The target is UPF0102 protein ENI06_12515 from Spirochaetales.

Target sequence: MNRKGREGEAAAVKYLERNGYKVVERNFHCRRGEVDIIVRKNEELVFVEVKNWDALTIDSIEHSLNSLKKQRIIGTANYFIHCHPELKESRIRFDLIFIHGELSEIDHIENAFNGVN

Starting binder, the first parent: MEPVDRIYELLMDMIRRYGNARDASLVPDLERSYRYVDGFISRVLAEAPPEYVTMYRQIKKFAPRLMRWLAARLRQ

The two are predicted to dock like this:
Amino acid sequence: MNRKGREGEAAAVKYLERNGYKVVERNFHCRRGEVDIIVRKNEELVFVEVKNWDALTIDSIEHSLNSLKKQRIIGTANYFIHCHPELKESRIRFDLIFIHGELSEIDHIENAFNGVN
Amino acid sequence: MEPVDRIYELLMDMIRRYGNARDASLVPDLERSYRYVDGFISRVLAEAPPEYVTMYRQIKKFAPRLMRWLAARLRQ
Repeated sequence: MNRKGREGEAAAVKYLERNGYKVVERNFHCRRGEVDIIVRKNEELVFVEVKNWDALTIDSIEHSLNSLKKQRIIGTANYFIHCHPELKESRIRFDLIFIHGELSEIDHIENAFNGVN
Repeated sequence: MEPVDRIYELLMDMIRRYGNARDASLVPDLERSYRYVDGFISRVLAEAPPEYVTMYRQIKKFAPRLMRWLAARLRQ
């Protein structure tokens, strides 16, 4: 992950913490895919993809919105829960966060991958 | 296809068309494309199941920011 990607992810973590989420994992990777940030709040376990708006390219946006990526994030979430059985009763949510304006503007789309769960 | 997938396809089409063109004369074309997408989002939101209303509202807030960002890139 490049410097701008690391800075965007850090800004997203701060945003999520300010909004009452607790970070469970960052940069989780497995055979099925990867997830930038995993957080929890109440009984929800939220898998978050982060994109730095200032670094957006056509390829990076297509990757974020591609339906194949939705399948990968679902598979990654299922694997993560398999590894953490204490979280198996959590309601699962998939969110998208765009960071813009030198990390000062955030667009948070909750439940961004409709038809999941 | 779910309505959110169609919205994302429309947004991706705008990004593909205008994201790297660097041509300010295309701003009116971008604005026309955006008006179509914004109208579609509004219709989807109006009929959205309650569990997805927050998501579509957030997309409706995001989309004009994306349009303004693309317009700024065209003017570069």

Every structure and outcome below is a model's prediction, not a measurement, and experiments might show something different.

**Variant 1: lysine 61 to arginine**

The first substitution was lysine 61 to arginine, in the binder's helix 3. Lys61 sat at the edge of the interface, only just within reach of the target's Asp107. The variant is thought to leave this binder about as able to bind the target as before, so the parent was kept. Arg61 made no lasting contact with the target. Both side chains are long and positively charged, which probably explains why so little changed.

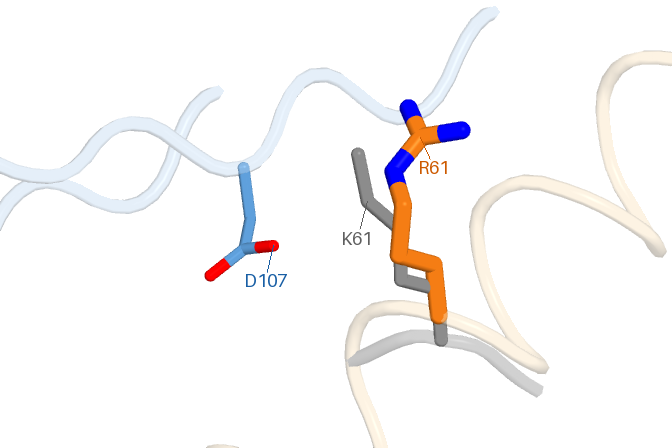
Lysine 61 to arginine, with the old side chain in gray, the new one in orange and the target's Asp107 in blue. Here and below, any dashes link polar atoms that lie close in one sampled model; some don't hold up in repeat predictions, and the text doesn't count them.

**Variant 2: methionine 55 to tryptophan**

Next came methionine 55 to tryptophan, also in helix 3. Met55 lay against the target's Glu110, Asn111, Ala112 and Asn114, a largely polar stretch near the end of its chain. When tryptophan was introduced into the parent, predicted binding was greatly weakened, and the parent stayed. The model could not place the variant reliably, so its contacts cannot be read. Tryptophan's bulk may simply have been too much for this site.

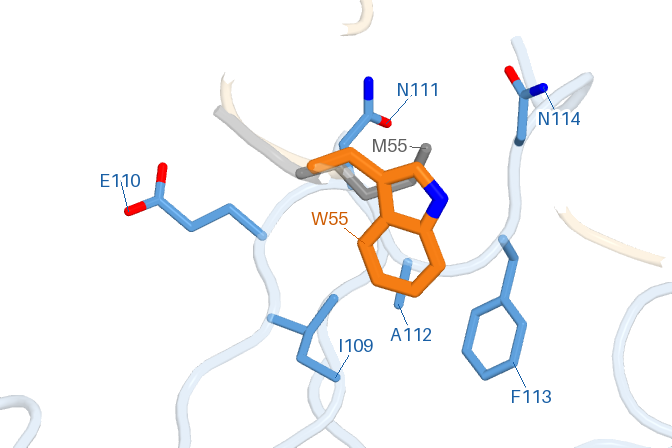
Methionine 55 to tryptophan, laid onto the earlier pose, near the target's Ile109, Glu110, Asn111, Ala112, Phe113 and Asn114.

**Variant 3: tyrosine 8 to valine and tyrosine 52 to asparagine**

Two substitutions were made together: tyrosine 8 to valine in helix 1, and tyrosine 52 to asparagine in a loop. Tyr8 packed against the target's Leu65 and Ala112 and hydrogen-bonded to the backbone of Ala112, while Tyr52 packed against Asn114. We would call the pair a clear loser for predicted binding, and the parent was retained. No dependable pose emerged. Both changes removed an aromatic ring, and valine cannot form a side-chain hydrogen bond, but the two effects cannot be separated.

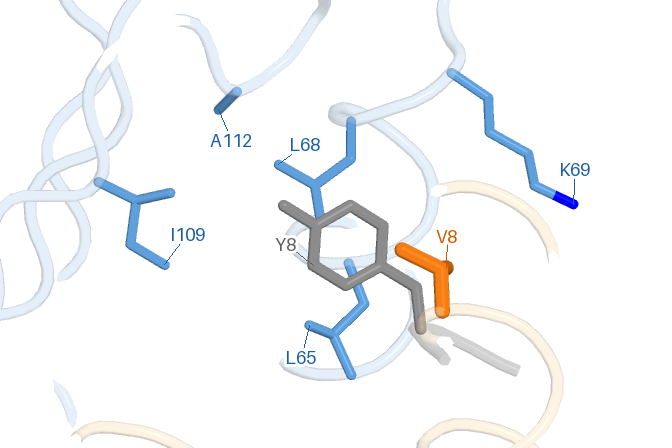
Tyrosine 8 to valine, with the target's Leu65, Leu68, Lys69, Ile109 and Ala112.

**Variant 4: aspartate 5 to tyrosine and glutamine 58 to serine**

This variant combined aspartate 5 to tyrosine in helix 1 with glutamine 58 to serine in helix 3. Asp5 formed a salt bridge with the target's Lys70. Gln58 packed on His108, Ile109 and Glu110, hydrogen-bonded to the backbone of His108 and Glu110, and made a further hydrogen bond to Glu110. The double variant is thought to leave this binder far less able to bind the target, so neither change was carried forward. Its pose was too uncertain to interpret. Tyrosine lacks aspartate's negative charge and serine is much shorter than glutamine; either loss could have contributed.

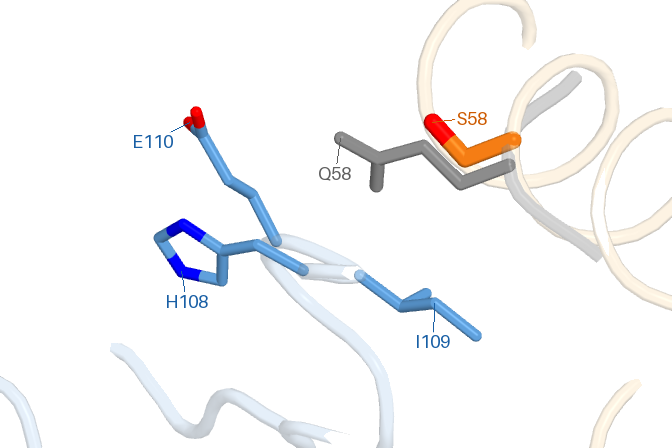
Glutamine 58 to serine, with the target's His108, Ile109 and Glu110.

**Variant 5: methionine 55 to arginine**

Position 55 was revisited, this time with methionine 55 to arginine. The parent's Met55 still packed on the target's Glu110, Asn111, Ala112 and Asn114. When arginine was introduced, predicted binding was greatly improved, and this variant became the new parent. Arg55 hydrogen-bonded to the backbone of Asn111 and also to Asn114, although the binder's Val4 lost its packing on Asn114. A likely reason is that arginine can hydrogen-bond with this polar stretch, whereas methionine's side chain offers it little beyond packing.

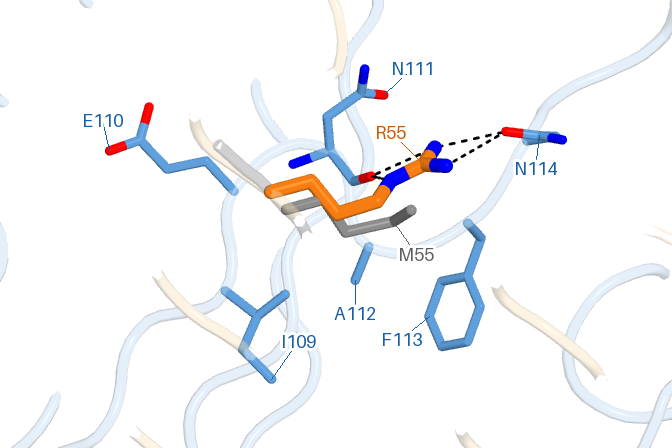
Methionine 55 to arginine, with the target's Ile109, Glu110, Asn111, Ala112, Phe113 and Asn114.

**Variant 6: arginine 55 to tyrosine and phenylalanine 62 to tyrosine**

From the new parent, arginine 55 and phenylalanine 62, both in helix 3, were each changed to tyrosine. Arg55 made the hydrogen bonds just described, and Phe62 packed among the target's Trp53, Phe98, Asp107 and Ile109. We would call this pair a marked loser for predicted binding, and the parent stood. The binder shifted on the target: Tyr55 now packed on Leu68 and Lys69, while Tyr62 met Lys51, Trp53, Leu65 and Leu68 and hydrogen-bonded to Ser64. Among the contacts lost was the salt bridge from the binder's Arg16 to Glu62. Tyrosine's added hydroxyl may suit the greasy site around Phe62 poorly, but the double change leaves the cause open.

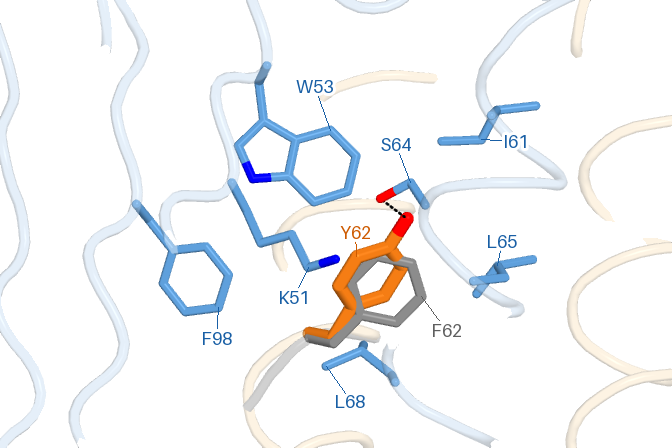
Phenylalanine 62 to tyrosine, with the old binder laid onto the new pose, near the target's Lys51, Trp53, Ile61, Ser64, Leu65, Leu68 and Phe98.

**Variant 7: arginine 55 to alanine and arginine 73 to glutamate**

Here arginine 55 to alanine was joined by arginine 73 to glutamate, near the end of helix 3. Arg55 hydrogen-bonded to the Asn111 backbone and to Asn114; Arg73 packed on the target's Ile58. The double variant is thought to leave this binder much less able to bind the target, and the parent was unchanged. No pose was secure enough to describe. Alanine is too short and nonpolar to replace arginine's hydrogen bonds, and glutamate reversed the charge at position 73, so either may have mattered.

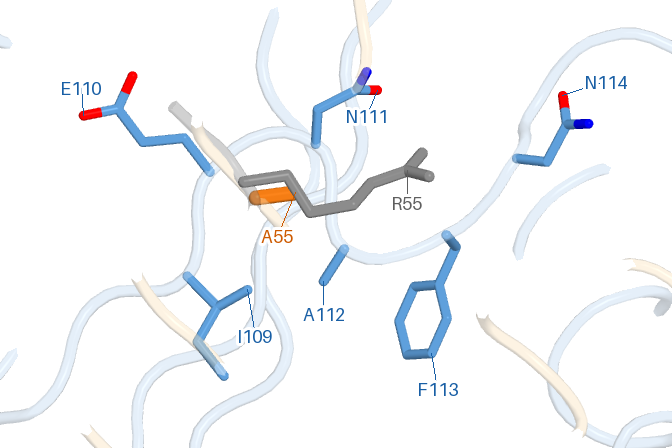
Arginine 55 to alanine, with the target's Ile109, Glu110, Asn111, Ala112, Phe113 and Asn114.

**Variant 8: arginine 55 to histidine and isoleucine 59 to glutamate**

The next pair was arginine 55 to histidine and isoleucine 59 to glutamate, one helical turn apart. Arg55 held the target's Asn111 and Asn114, while Ile59 packed on Ile109. When both were introduced into the parent, predicted binding was severely weakened, and the parent remained in place. Again the model settled on no reliable arrangement. Putting a charged glutamate beside a greasy isoleucine is a plausible contributor, though histidine's share cannot be judged here.

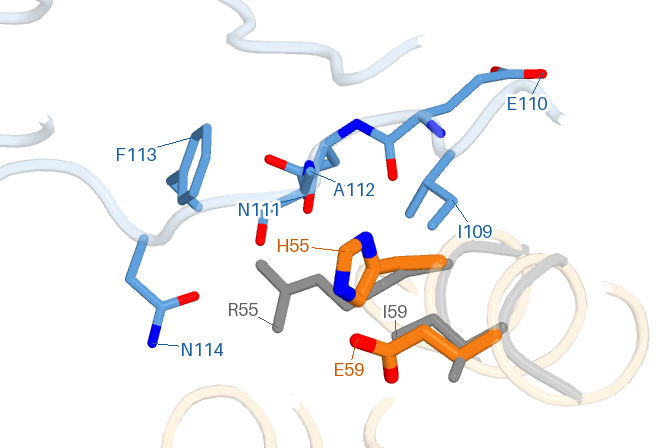
Arginine 55 to histidine and isoleucine 59 to glutamate, laid onto the earlier pose, near the target's Ile109, Glu110, Asn111, Ala112, Phe113 and Asn114.

**Variant 9: tyrosine 8 to leucine**

Tyrosine 8 in helix 1 was now changed alone, to leucine. In this parent Tyr8 packed on the target's Leu65 and Phe113 and hydrogen-bonded to the backbone of Ala112. We would call the substitution a loser for predicted binding, and the parent was kept. Leu8 packed on Leu96 and Ala112 instead. Elsewhere the binder's Arg65 gained a salt bridge with Glu105, but Arg16 lost its own with Glu62. Leucine keeps the greasy character but cannot make tyrosine's hydrogen bond, which probably accounts for some of the loss.

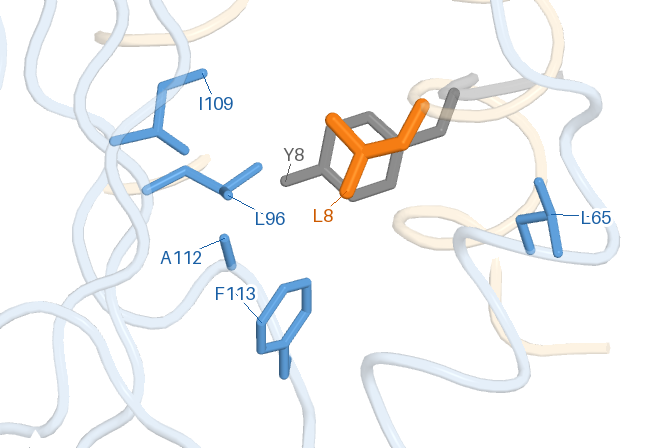
Tyrosine 8 to leucine, with the target's Leu65, Leu96, Ile109, Ala112 and Phe113.

**Variant 10: isoleucine 15 to leucine and tryptophan 69 to tyrosine**

Isoleucine 15 to leucine, in helix 1, was combined with tryptophan 69 to tyrosine, in helix 3. Ile15 packed on the target's Ile58, and Trp69 on Trp53, Ile58 and Ile61. The double variant is thought to leave this binder about as able to bind the target, so the parent did not change. Leu15 packed on both Ile58 and Ile61, while Tyr69 kept only Trp53. Each new side chain resembles the old one, greasy for greasy and aromatic for aromatic, which may be why the pair was tolerated.

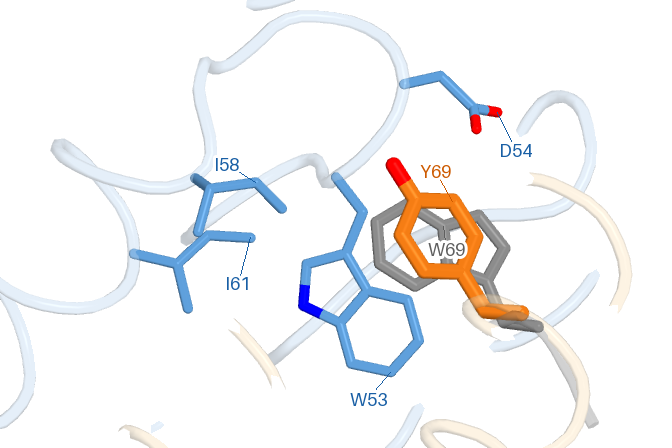
Tryptophan 69 to tyrosine, with the target's Trp53, Asp54, Ile58 and Ile61.

**Variant 11: glutamine 58 to alanine and leucine 66 to methionine**

Two helix 3 residues changed together: glutamine 58 to alanine and leucine 66 to methionine. Gln58 hydrogen-bonded to the backbone of the target's His108 and Glu110 and to Glu110 itself, besides packing on His108, Ile109 and Glu110. Leu66 packed on Trp53. When the pair was introduced, predicted binding was weakened, and the parent stayed. Ala58 packed only on Ile109, whereas Met66 still met Trp53; the binder's Glu2 gained a hydrogen bond to Asn114. The lost glutamine hydrogen bonds are the likelier cause, but the pair was not separated.

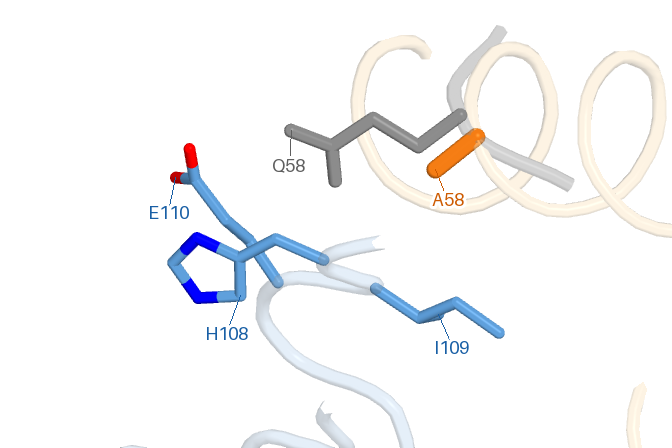
Glutamine 58 to alanine, with the target's His108, Ile109 and Glu110.

**Variant 12: arginine 55 to serine**

Arginine 55 was changed on its own, to serine. Arg55 hydrogen-bonded to the target's Asn111 backbone and to Asn114. We would call serine a loser for predicted binding here, and arginine was kept. Ser55 hydrogen-bonded to the backbone of Glu110 and Asn111, and the binder's Val4 and Tyr52 both gained packing on Asn114. Serine is polar but short and uncharged, so the lost reach to Asn114 may have outweighed these gains.

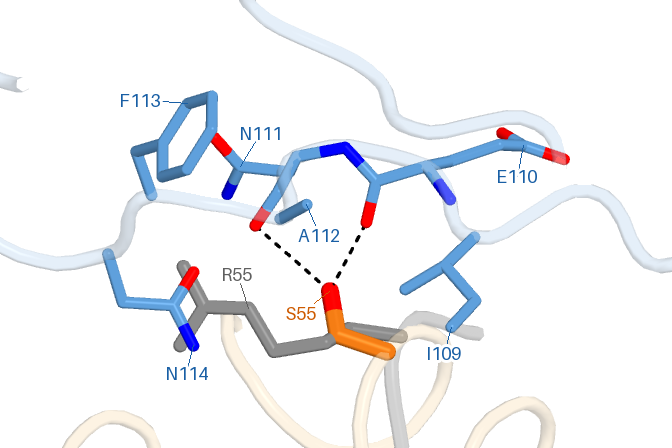
Arginine 55 to serine, with the target's Ile109, Glu110, Asn111, Ala112, Phe113 and Asn114.

**Variant 13: methionine 12 to lysine and alanine 21 to lysine**

Two lysines were introduced, replacing methionine 12 in helix 1 and alanine 21 in a loop. Met12 packed on the target's Glu62 and Leu65; Ala21 had no steady contact with the target. The double variant is thought to leave this binder far better able to bind the target, and it became the new parent. Lys12 packed on Glu62, Leu65 and Asn66, while Lys21 still touched nothing steadily. Lysine's positive charge beside the acidic Glu62 is a plausible reason, but the two substitutions were never tested apart.

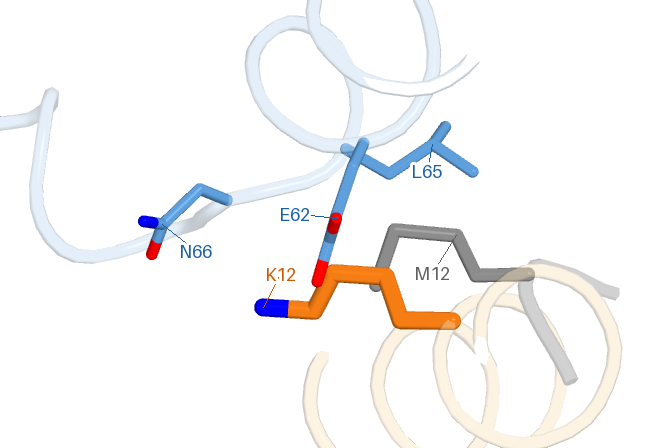
Methionine 12 to lysine, with the target's Glu62, Leu65 and Asn66.

**Variant 14: phenylalanine 62 to glutamate**

Phenylalanine 62 was changed alone, to glutamate. Phe62 packed on the target's Trp53, Phe98, Asp107 and Ile109. When glutamate was introduced into the parent, predicted binding was drastically weakened, and the parent was retained. The binder took up a different pose, in which Glu62 of the binder lay against Glu62 of the target, two negative charges side by side. Swapping a greasy ring for a charged side chain probably cost the original packing.

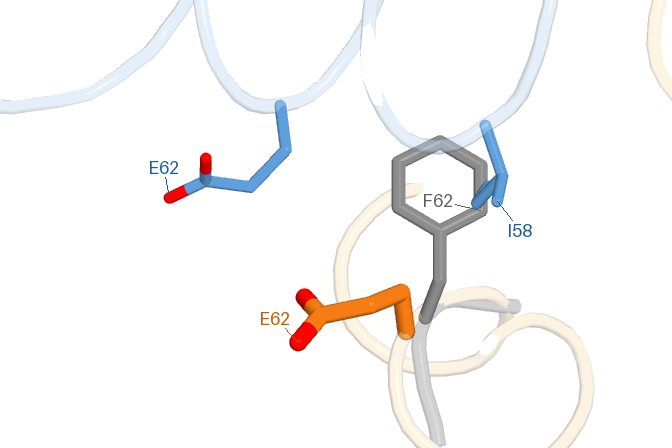
Phenylalanine 62 to glutamate, with the old binder laid onto the new pose, near the target's Ile58 and Glu62.

**Variant 15: lysine 61 to isoleucine and arginine 73 to tyrosine**

Lysine 61 to isoleucine was paired with arginine 73 to tyrosine, both in helix 3. Lys61 was only marginally in touch with the target's Ile106 and Asp107, and Arg73 packed on Ile58. We would call the pair a heavy loser for predicted binding, and the parent stood. With no trustworthy pose, the contacts do not explain the result. Both changes removed a positive charge, which may have hurt, but neither can be singled out.

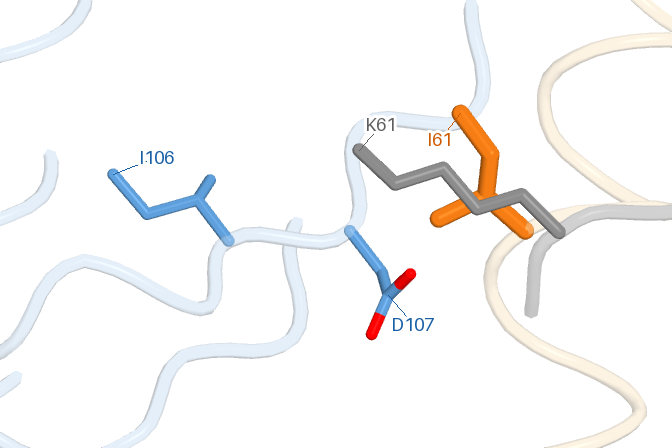
Lysine 61 to isoleucine, laid onto the earlier pose, near the target's Ile106 and Asp107.

**Variant 16: arginine 55 to histidine**

Histidine returned at position 55, now as the only substitution. Arg55 was still hydrogen-bonded to the target's Asn111 backbone and to Asn114. The variant is thought to leave this binder far less able to bind the target, so arginine remained. His55 hydrogen-bonded to the Glu110 backbone instead. The binder's Glu2 lost its hydrogen bond to Asn114, and Tyr8 lost its contacts with Ala112. Histidine is shorter than arginine, which may explain the lost hold on Asn114.

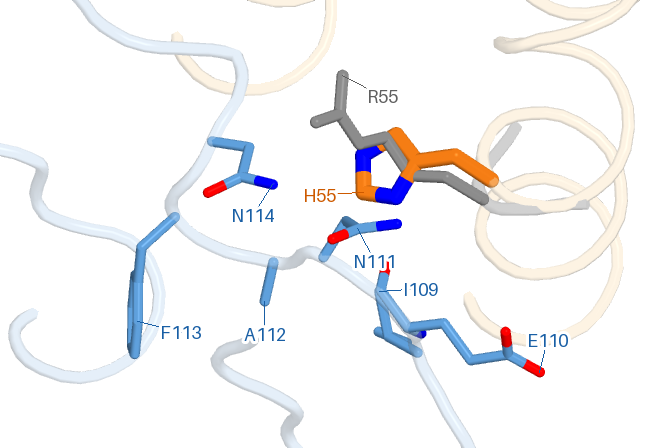
Arginine 55 to histidine, with the target's Ile109, Glu110, Asn111, Ala112, Phe113 and Asn114.

**Variant 17: arginine 65 to leucine and arginine 73 to leucine**

Arginines 65 and 73 of helix 3 were both changed to leucine. Arg65 formed salt bridges with the target's Glu105 and Asp107, and Arg73 packed on Ile58. When the two leucines were introduced, predicted binding was greatly weakened, and the parent was kept. The pose changed: Leu65 of the binder had no steady contact, and Leu73 packed on Ala112. Leucine cannot form salt bridges, so losing Arg65 probably mattered, though the part played by position 73 is unresolved.

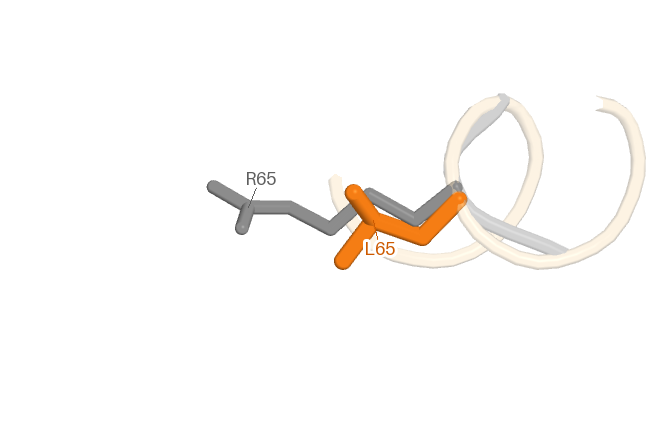
Arginine 65 to leucine, with the old binder laid onto the new pose and no target residue close enough to be drawn.

**Variant 18: arginine 55 to leucine and lysine 61 to asparagine**

The last variant joined arginine 55 to leucine with lysine 61 to asparagine. Arg55 made its hydrogen bonds to the target's Asn111 backbone and Asn114, and Lys61 lay at the fringe near Ile106 and Asp107. We would call the pair a loser for predicted binding, and the parent was unchanged. Leu55 made only glancing contact with residues 109 to 112 and 114 of the target, and Asn61 only with Asp107, though the binder's Tyr52 gained packing on Asn114. Leucine cannot hydrogen-bond through its side chain, a likely part of the loss.

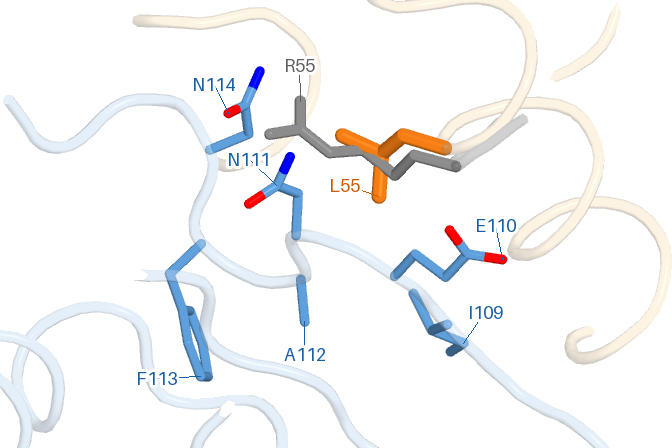
Arginine 55 to leucine, with the target's Ile109, Glu110, Asn111, Ala112, Phe113 and Asn114.

**The final design and what the target wants**

The best design overall was the parent set by variant 13. It carries arginine 55, lysine 12 and lysine 21, and is predicted to bind far better than the starting binder.

Final sequence: MEPVDRIYELLKDMIRRYGNKRDASLVPDLERSYRYVDGFISRVLAEAPPEYVTRYRQIKKFAPRLMRWLAARLRQ

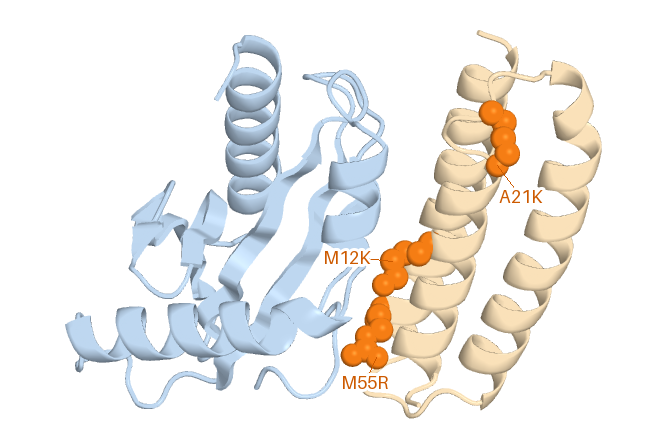
The whole final complex, with the target in pale blue, the binder in pale orange and the side chains that differ from the start as orange spheres.

The predictions favor a binder that matches a mixed surface, part greasy and part polar or charged. Position 55 is the best tested. Facing the target's Asn111 and Asn114, it favors arginine: methionine, serine and histidine were each predicted to be worse in single comparisons, and tyrosine, alanine and leucine fared badly in pairs. Tryptophan also failed there, against the original methionine. A hydrogen bond to the nearby backbone is not enough by itself, since serine and histidine each made one.

Position 62 favors a greasy aromatic ring against Trp53, Phe98 and Ile109; glutamate was strongly disfavored, and tyrosine did poorly in a pair. Position 8 favors tyrosine, which both packs and hydrogen-bonds; leucine alone was worse, and valine failed in a pair. Glutamine 58 appears valuable for its hydrogen bonds near His108 and Glu110, but both of its replacements came with another change.

Charge should complement the target. Arginine 65 faces Glu105 and Asp107, and lysine 12 lies by Glu62, though the evidence for each comes from a double substitution. Arginine 16 also pairs with Glu62 but was never varied. Arginine 73 is best kept for now, since every pair that altered it did badly. Isoleucine 59, against Ile109, should probably stay greasy.

Elsewhere there is more freedom. Lysine 61 tolerated arginine, and positions 15 and 69 together accepted similar greasy and aromatic replacements. What the predictions advise against is acidic side chains in the greasy patches, the loss of arginines that face acidic residues, and bulky or purely greasy side chains at position 55.